Shaping a nanobody against a hydrolase

How can a binder grip a surface where opposite charges lie side by side, next to nonpolar side chains and loop backbone? This site on a hydrolase poses that problem. Covering nonpolar atoms is generally favorable, but charged and polar groups that lose their water need new partners.

Target sequence: METDYKIIAVDFDGTLCYSNWPDLGAPNKTLIEYLIKEKAAGNKLILWTCRAGQALMDATRWCEDHGVSFDAVNDNLPEIVELYGNNSRKITCDLYIDDRSVYIDAMGNLQGAAL

Starting nanobody: EVQLQASGGGLVQPGGSLRLSCAASGITVSRIFMSWYRQAPGKQREVVATITTAGTILYQDSVEGRFTISRDMAKNTVYLQMNSLKPEDTAVYFCNALDHNGGLTEYWGQGTQVTVSS

A model of the two together, with the target as the first chain:
């Protein structure tokens, strides 16, 4: 089933913030501007990060300071949970944005800068 | 004018409970990023609990399972329910709001003292 909007899952360290764990760093301004535009268009954002506890609180605050508010943090959107009647550990989203990823193209080949 | 008024502190025995309140005026709690901070003597102020604009709730590890942040839209108030209090929870507690309207603006409430005596 598909929603009327896109769901974009985005990582924090090395993606939104050029951090040097545990320290915060420079913002990825291009990505931040893109995410702000997507949210203004009615699309939804999920923060999809390995951060927990204090470090996660710091990351969410940092994003708010840069104008990015998330609709969920390390979790499915509530309407997705309701739609499926469960809450899987893997989130439902249309796009993943992560500096440590590869993707499968239309030909079935691996793509990504790390290859 | 934006004001955050924190209250509900007091003296309590270990294992006891307190509920802190942060009444907001000039700002609507449902649309801002709200946090509780605490500062123990000689220590830096630290975040304890956060509720985001979308309603996501985050806790510091040392209080998770014992503290609960919530907000009441009708009363324009954010709460911190503190259960199973320990002496290390002794601190001045502050509420904080981060508002994006008209540029990023941070507001602090006055502190309320929580003392957990053994």
């Amino acid at each position: 089933m598909e929603t009327d909007y896109k769901i974009i899952a985005v990582d924090f360290d090395g993606t939104l913030c050029y951090s040097n764990w545990p320290d915060l760093g420079a913002p990825n301004k291009t990505l931040i501007e893109y995410l702000i535009k997507e949210k203004a268009a009615g699309n939804k954002l999920i923060l999809w990060t390995c951060r927990a506890g204090q470090a996660l609180m710091d990351a969410t605050r940092w994003c708010e300071d840069h104008g990015v508010s998330f609709d969920a943090v390390n979790d499915n959107l509530p309407e997705i949970v309701e739609l499926y009647g469960n809450n899987s550990r893997k989130i439902t989203c249309d796009l993943y944005i992560d500096d440590r990823s590869v993707y499968i193209d239309a030909m079935g080949n691996l793509q990504g800068a790390a290859l | 004018e934006v004001q955050l008024q924190a209250s509900g502190g007091g003296l309590v025995q270990p294992g006891g409970s307190l509920r802190l309140s942060c009444a907001a005026s000039g700002i609507t709690v449902s649309r801002i990023f709200m946090s509780w901070y605490r500062q123990a003597p000689g220590k830096q102020r630290e975040v304890v609990a956060t509720i985001t604009t979308a309603g996501t709730i985050l806790y510091q590890d040392s209080v998770e399972g014992r503290f609960t942040i919530s907000r009441d839209m009708a009363k324009n108030t954010v709460y911190l329910q503190m259960n199973s209090l320990k002496p290390e929870d002794t601190a001045v507690y502050f509420c904080n709001a981060l508002d994006h309207n008209g540029g990023l603006t941070e507001y602090w409430g006055q502190g309320t003292q929580v003392t957990v005596s053994s």

All structures here are computed, and every outcome is a prediction drawn from a modelled interface, not a measurement. Numbering is sequential along each chain, with no antibody scheme. Substitutions are always in the binder, either in its framework or in its binding loops, CDR1 to CDR3. Each trial builds on the running best, initially the starting nanobody.

1. What comes of F to V at position 33 and Y to L at position 59? The CDR1 phenylalanine rests on the target's helical T60, R61 and E64, while the CDR2 tyrosine grazes target G53 and M57. Prediction: The variant ranks far worse. It has no reliable bound structure, perhaps because valine covers less of the helix, though either substitution could be responsible.

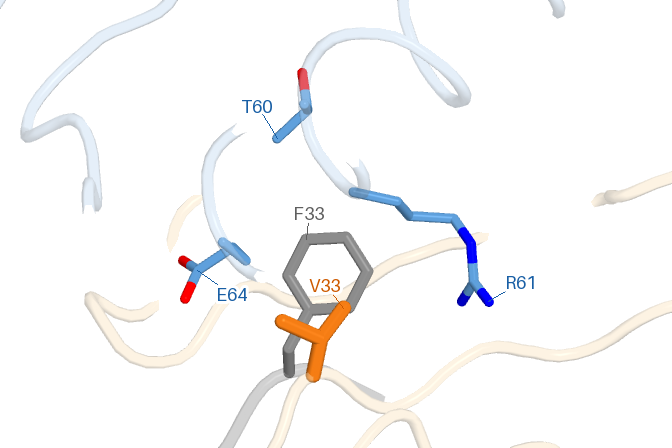
F to V at position 33, with the old side chain gray, the new one orange and target T60, R61 and E64 blue. Throughout, dashed lines are the polar contacts of just the one model drawn; only those that persist from model to model count as bonds in the text.

2. How do F to I at position 33 and L to V at position 98 fare? The CDR3 leucine shares target R61 and E64 with the phenylalanine. Prediction: The modelled interface deteriorates sharply, leaving the binder's placement uncertain. Shrinking both side chains may leave a gap over the helix.

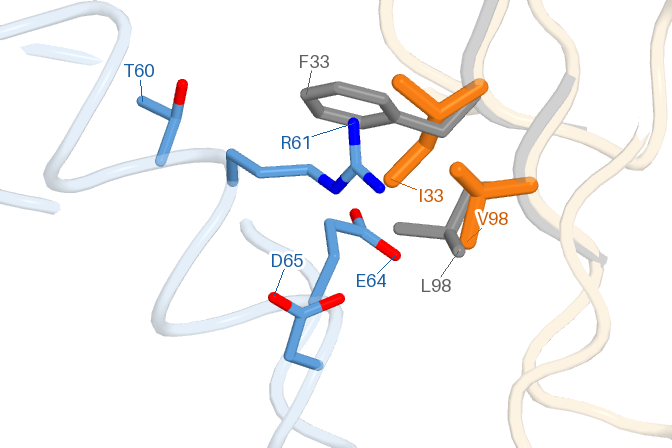
F to I at position 33 and L to V at position 98, overlaid on the earlier pose by target T60, R61, E64 and D65.

3. What about F to L at position 33 with A to K at position 54? The ring lies on the target helix, and the CDR2 alanine touches target D71. Prediction: This is a much poorer predicted binder. Lysine could in principle pair with that aspartate, but no dependable complex emerges to support the idea.

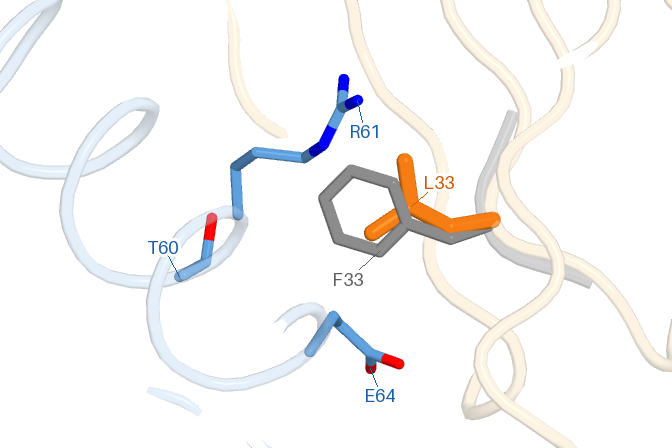
F to L at position 33, overlaid on the earlier pose by target T60, R61 and E64.

4. What follows from F to N at position 33 and N to Y at position 96? The phenylalanine presses against target R61, which the CDR3 asparagine only brushes. Prediction: The pair is expected to hurt badly. The binding geometry is unresolved, suggesting that a ring gained at 96 does not replace the one removed.

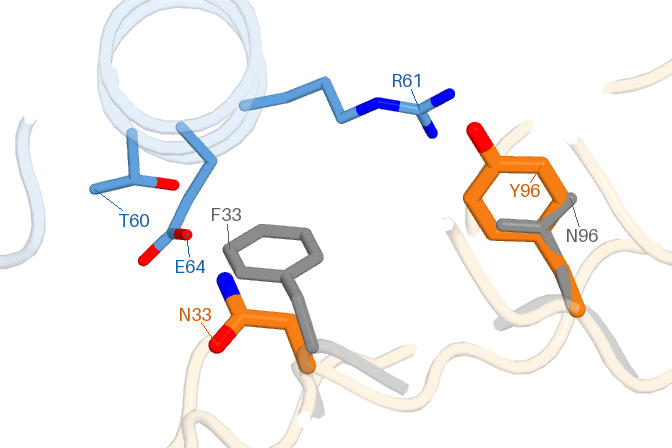
F to N at position 33 and N to Y at position 96, overlaid on the earlier pose by target T60, R61 and E64.

5. How does CDR3 take L to T at position 98, L to P at position 104 and E to H at position 106? The first leucine meets target R61 and E64, the second meets D65, and the glutamate forms a salt bridge with R61. Prediction: The design ranks far worse and cannot be placed reliably. Removing a negative charge, reducing nonpolar surface and constraining the backbone could each contribute.

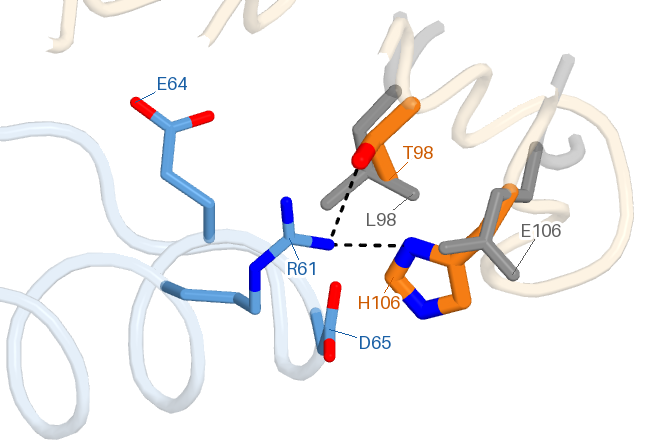
L to T at position 98 and E to H at position 106, with target R61, E64 and D65.

6. What happens with F to E at position 33, T to P at position 50 and E to D at position 106? The ring and the old glutamate engage target R61, while the CDR2 threonine scarcely reaches target M57. Prediction: A large deterioration follows, with no trustworthy contacts to inspect. An acid near target E64 or a proline disturbing the binder's backbone might explain it.

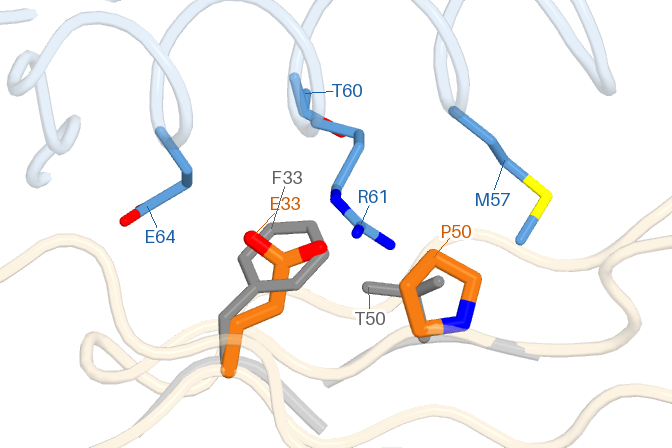
F to E at position 33 and T to P at position 50, overlaid on the earlier pose by target M57, T60, R61 and E64.

7. Where do F to Y at position 33 and N to E at position 96 lead? Both original residues border target R61, the asparagine only loosely. Prediction: The variant ranks far below the running best, and its docking is uncertain. Keeping an aromatic ring and offering the arginine an acid is apparently insufficient.

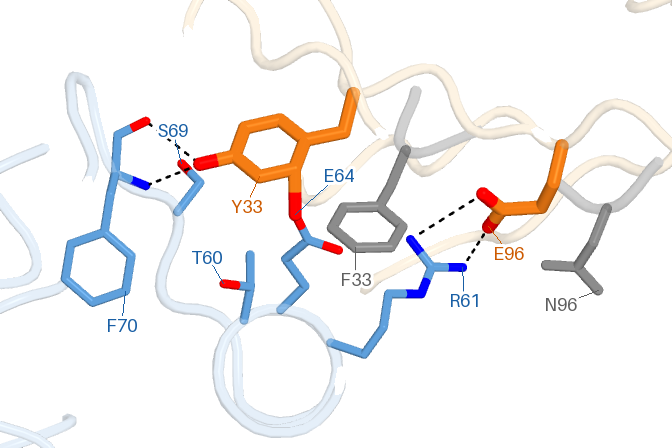
F to Y at position 33 and N to E at position 96, with target T60, R61, E64, S69 and F70.

8. What do F to N at position 33 and T to H at position 53 do? The phenylalanine covers the helix, and the CDR2 threonine skims target E64 and S69. Prediction: Together they are expected to hurt greatly, and no clear binding arrangement appears. Position 33 has always changed in company, so its own share remains unknown.

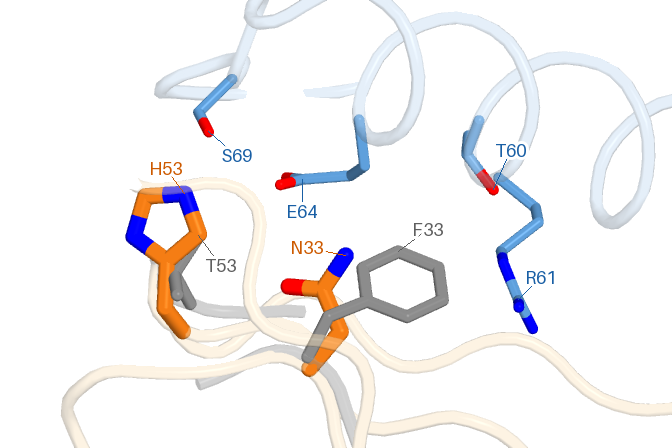
F to N at position 33 and T to H at position 53, overlaid on the earlier pose by target T60, R61, E64 and S69.

9. How do T to G at position 56 and L to R at position 98 fare? The CDR2 threonine leans on target V73, and the leucine on target R61 and E64. Prediction: The modelled interface improves, and both substitutions enter the running best. Glycine hydrogen-bonds backbone to backbone with target F70, while arginine forms a salt bridge with target D65 despite lying against positive R61. Binder T52 and T53 gain hydrogen bonds to the target loop, although binder Y37 and H100 lose side-chain bonds to the helix. A closer loop approach and the new charge pair may outweigh those losses.

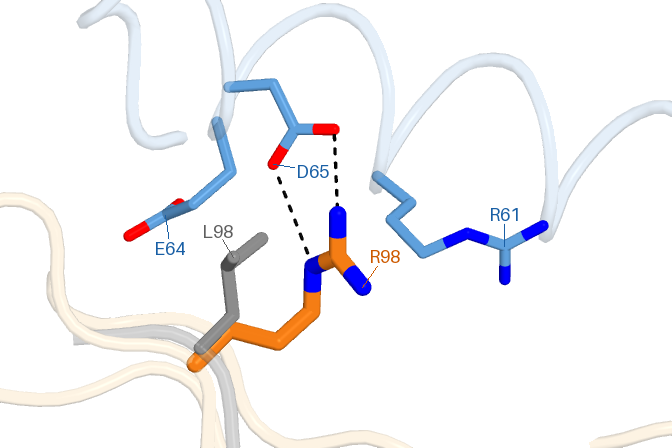
L to R at position 98, with target R61, E64 and D65.

10. What about F to P at position 33 and Y to W at position 59? The phenylalanine still spans target T60, R61 and E64, and the tyrosine grazes M57. Prediction: This variant ranks worse. Proline retains only target E64 and tryptophan remains peripheral, so the lost packing seems to go uncompensated.

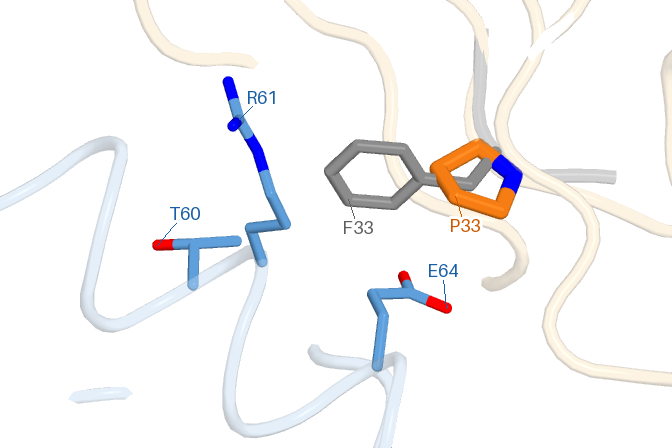
F to P at position 33, with target T60, R61 and E64.

11. What comes of F to L at position 33, L to A at position 58 and E to D at position 106? The ring covers the helix, the CDR2 leucine touches target L56, M57, T60 and V73, and the glutamate now lacks a steady partner. Prediction: The result is a better predicted binder and becomes the running best. Aspartate forms a salt bridge with target R61, and binder Y37 regains its hydrogen bond there. The new leucine touches only target E64, and alanine gives up T60. Better pairing around the arginine may repay the reduced packing, though no substitution is isolated.

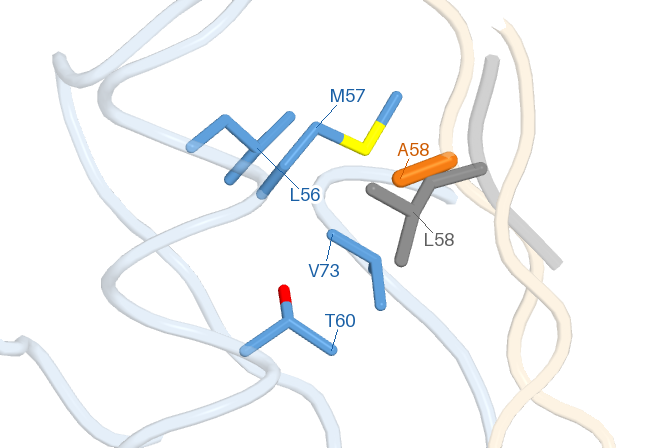
L to A at position 58, with target L56, M57, T60 and V73.

12. What follows from L to F at position 33 and G to N at position 56? The leucine meets target E64, and the glycine bonds to the backbone of target F70. Prediction: The modelled interface deteriorates greatly. Phenylalanine recovers its helix contacts, and asparagine bonds to target F70 while touching A72 and V73. However, binder T52 loses its loop hydrogen bonds and binder T53 rearranges its contacts, suggesting that CDR2 is pushed out of place.

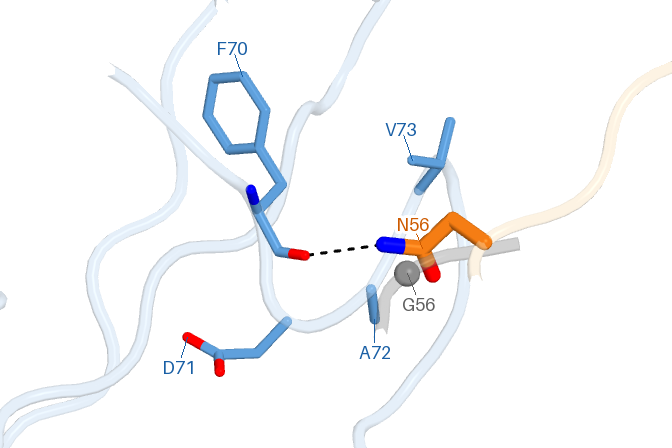
G to N at position 56, with target F70, D71, A72 and V73.

13. Where do T to E at position 52 and L to Q at position 104 lead? The CDR2 threonine hydrogen-bonds to target S69 and the F70 backbone, while the leucine rests on target D65. Prediction: The design ranks far worse, with no credible bound arrangement. Glutamate may be poorly suited to a spot near target E64.

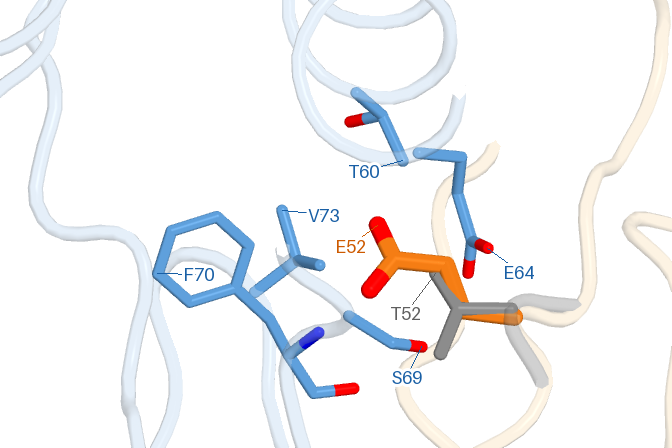
T to E at position 52, overlaid on the earlier pose by target T60, E64, S69, F70 and V73.

14. What happens with A to K at position 54, G to N at position 56 and R to K at position 98? Alanine and glycine lie along target S69 to D71, and arginine pairs with target D65. Prediction: These substitutions are expected to hurt severely. The complex is too uncertain to read, but larger residues may crowd the target loop.

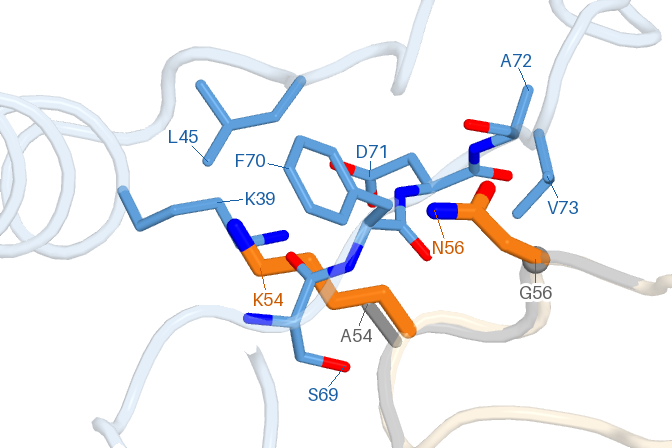
A to K at position 54 and G to N at position 56, overlaid on the earlier pose by target K39, L45 and S69 to V73.

15. What do T to L at position 52 and I to T at position 57 do? The old threonine bonds to target S69 and F70, while the CDR2 isoleucine hardly reaches V73. Prediction: The variant ranks better and becomes the running best. Leucine nestles against target T60, E64 and F70, and position 57 stays marginal. Binder G56 adds a backbone bond to target D71, binder Q60 bonds to target Q54, and binder L33 reaches target R61. Nonpolar filling between helix and loop plausibly helps, though the substitutions are untested separately.

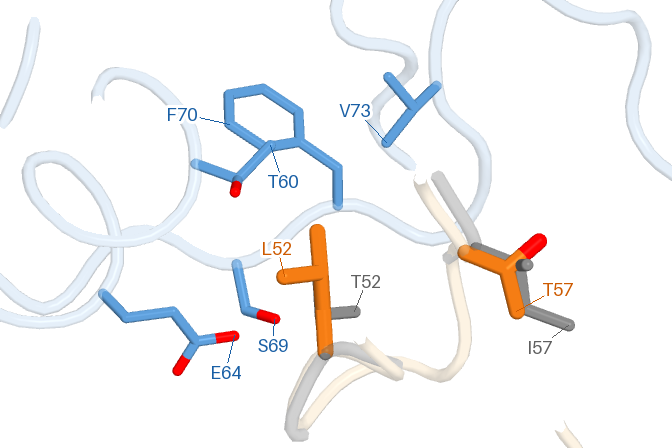
T to L at position 52 and I to T at position 57, with target T60, E64, S69, F70 and V73.

16. How do L to R at position 33 and H to Y at position 100 fare? The leucine contacts target R61 and E64, and the CDR3 histidine contacts E64 and D65. Prediction: A far poorer predicted binder results. Tyrosine adds a hydrogen bond to target E64, but the new arginine sits against target R61 and binder R98 loses its packing there. Crowded positive charge is a likely cause.

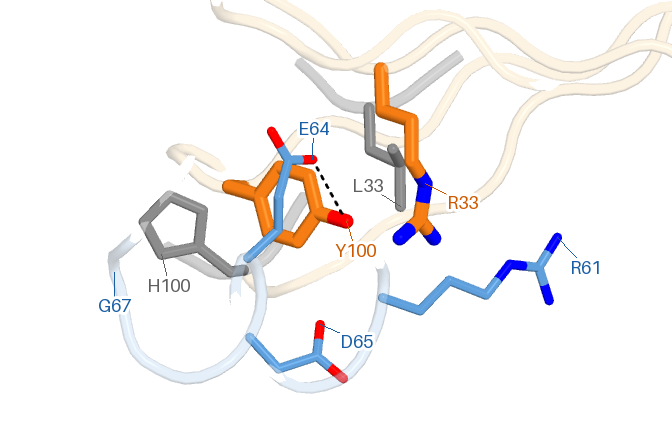
L to R at position 33 and H to Y at position 100, with target R61, E64, D65 and G67.

17. What about L to F at position 33 and L to V at position 52? The first leucine lies on target R61 and E64, the second on T60, E64 and F70. Prediction: The pair ranks worse. Both positions keep their partners and the ring adds target T60, while binder D61 loses its packing against target G53. These contacts do not clearly explain the decline.

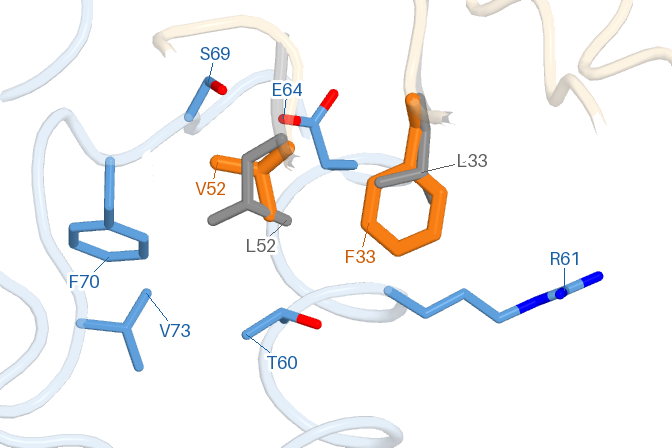
L to F at position 33 and L to V at position 52, with target T60, R61, E64, S69, F70 and V73.

18. What comes of G to W at position 56 and R to Q at position 98? Glycine bonds to the backbone of target F70 and D71, and arginine pairs with target D65. Prediction: The modelled interface deteriorates drastically, leaving no dependable placement. Tryptophan may obstruct the backbone pairing, and neutral glutamine cannot form the salt bridge.

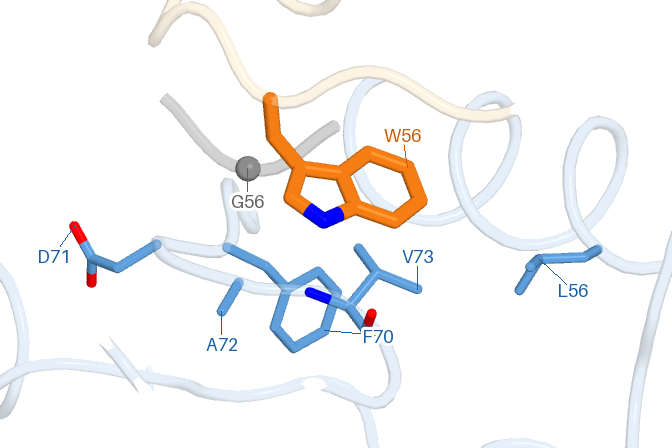
G to W at position 56, overlaid on the earlier pose by target L56 and F70 to V73.

The overall best is the design from trial 15, which ranks far better than the start and has a confidently modelled interface. Its substitutions leave the binder with L33, L52, G56, T57, A58, R98 and D106.

Final sequence: EVQLQASGGGLVQPGGSLRLSCAASGITVSRILMSWYRQAPGKQREVVATILTAGGTAYQDSVEGRFTISRDMAKNTVYLQMNSLKPEDTAVYFCNARDHNGGLTDYWGQGTQVTVSS

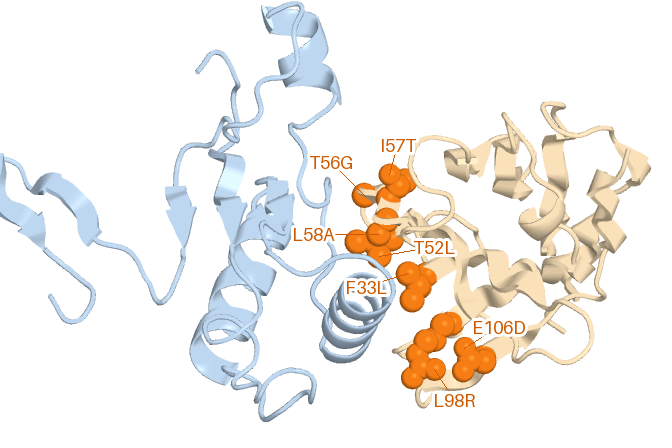
The whole final complex, with the target pale blue, the binder pale orange and side chains that differ from the start as orange spheres.

What does this target want from a binder? Along the target loop from S69 to D71, the predictions favor backbone hydrogen bonds from binder T53, A54 and G56, with small residues at 54 and 56. They favor leucine at 52, between loop and helix, and at 33 in this final setting, although leucine there also appears in a far worse variant of the start. Binder V47 and A58 cover target M57 and L56, while binder Q60 and D61 hydrogen-bond to target Q54 and G53.

On the charged helix, the predictions favor complementary partners: binder D106 and Y37 for target R61, and binder R98 for target D65, with binder H100 and L104 packed alongside. They disfavor variants with bulk at 54 or 56, an acid at 52, a charge at 33 or a replacement for arginine at 98. Because every trial combines substitutions, these preferences are inferences about residues working together.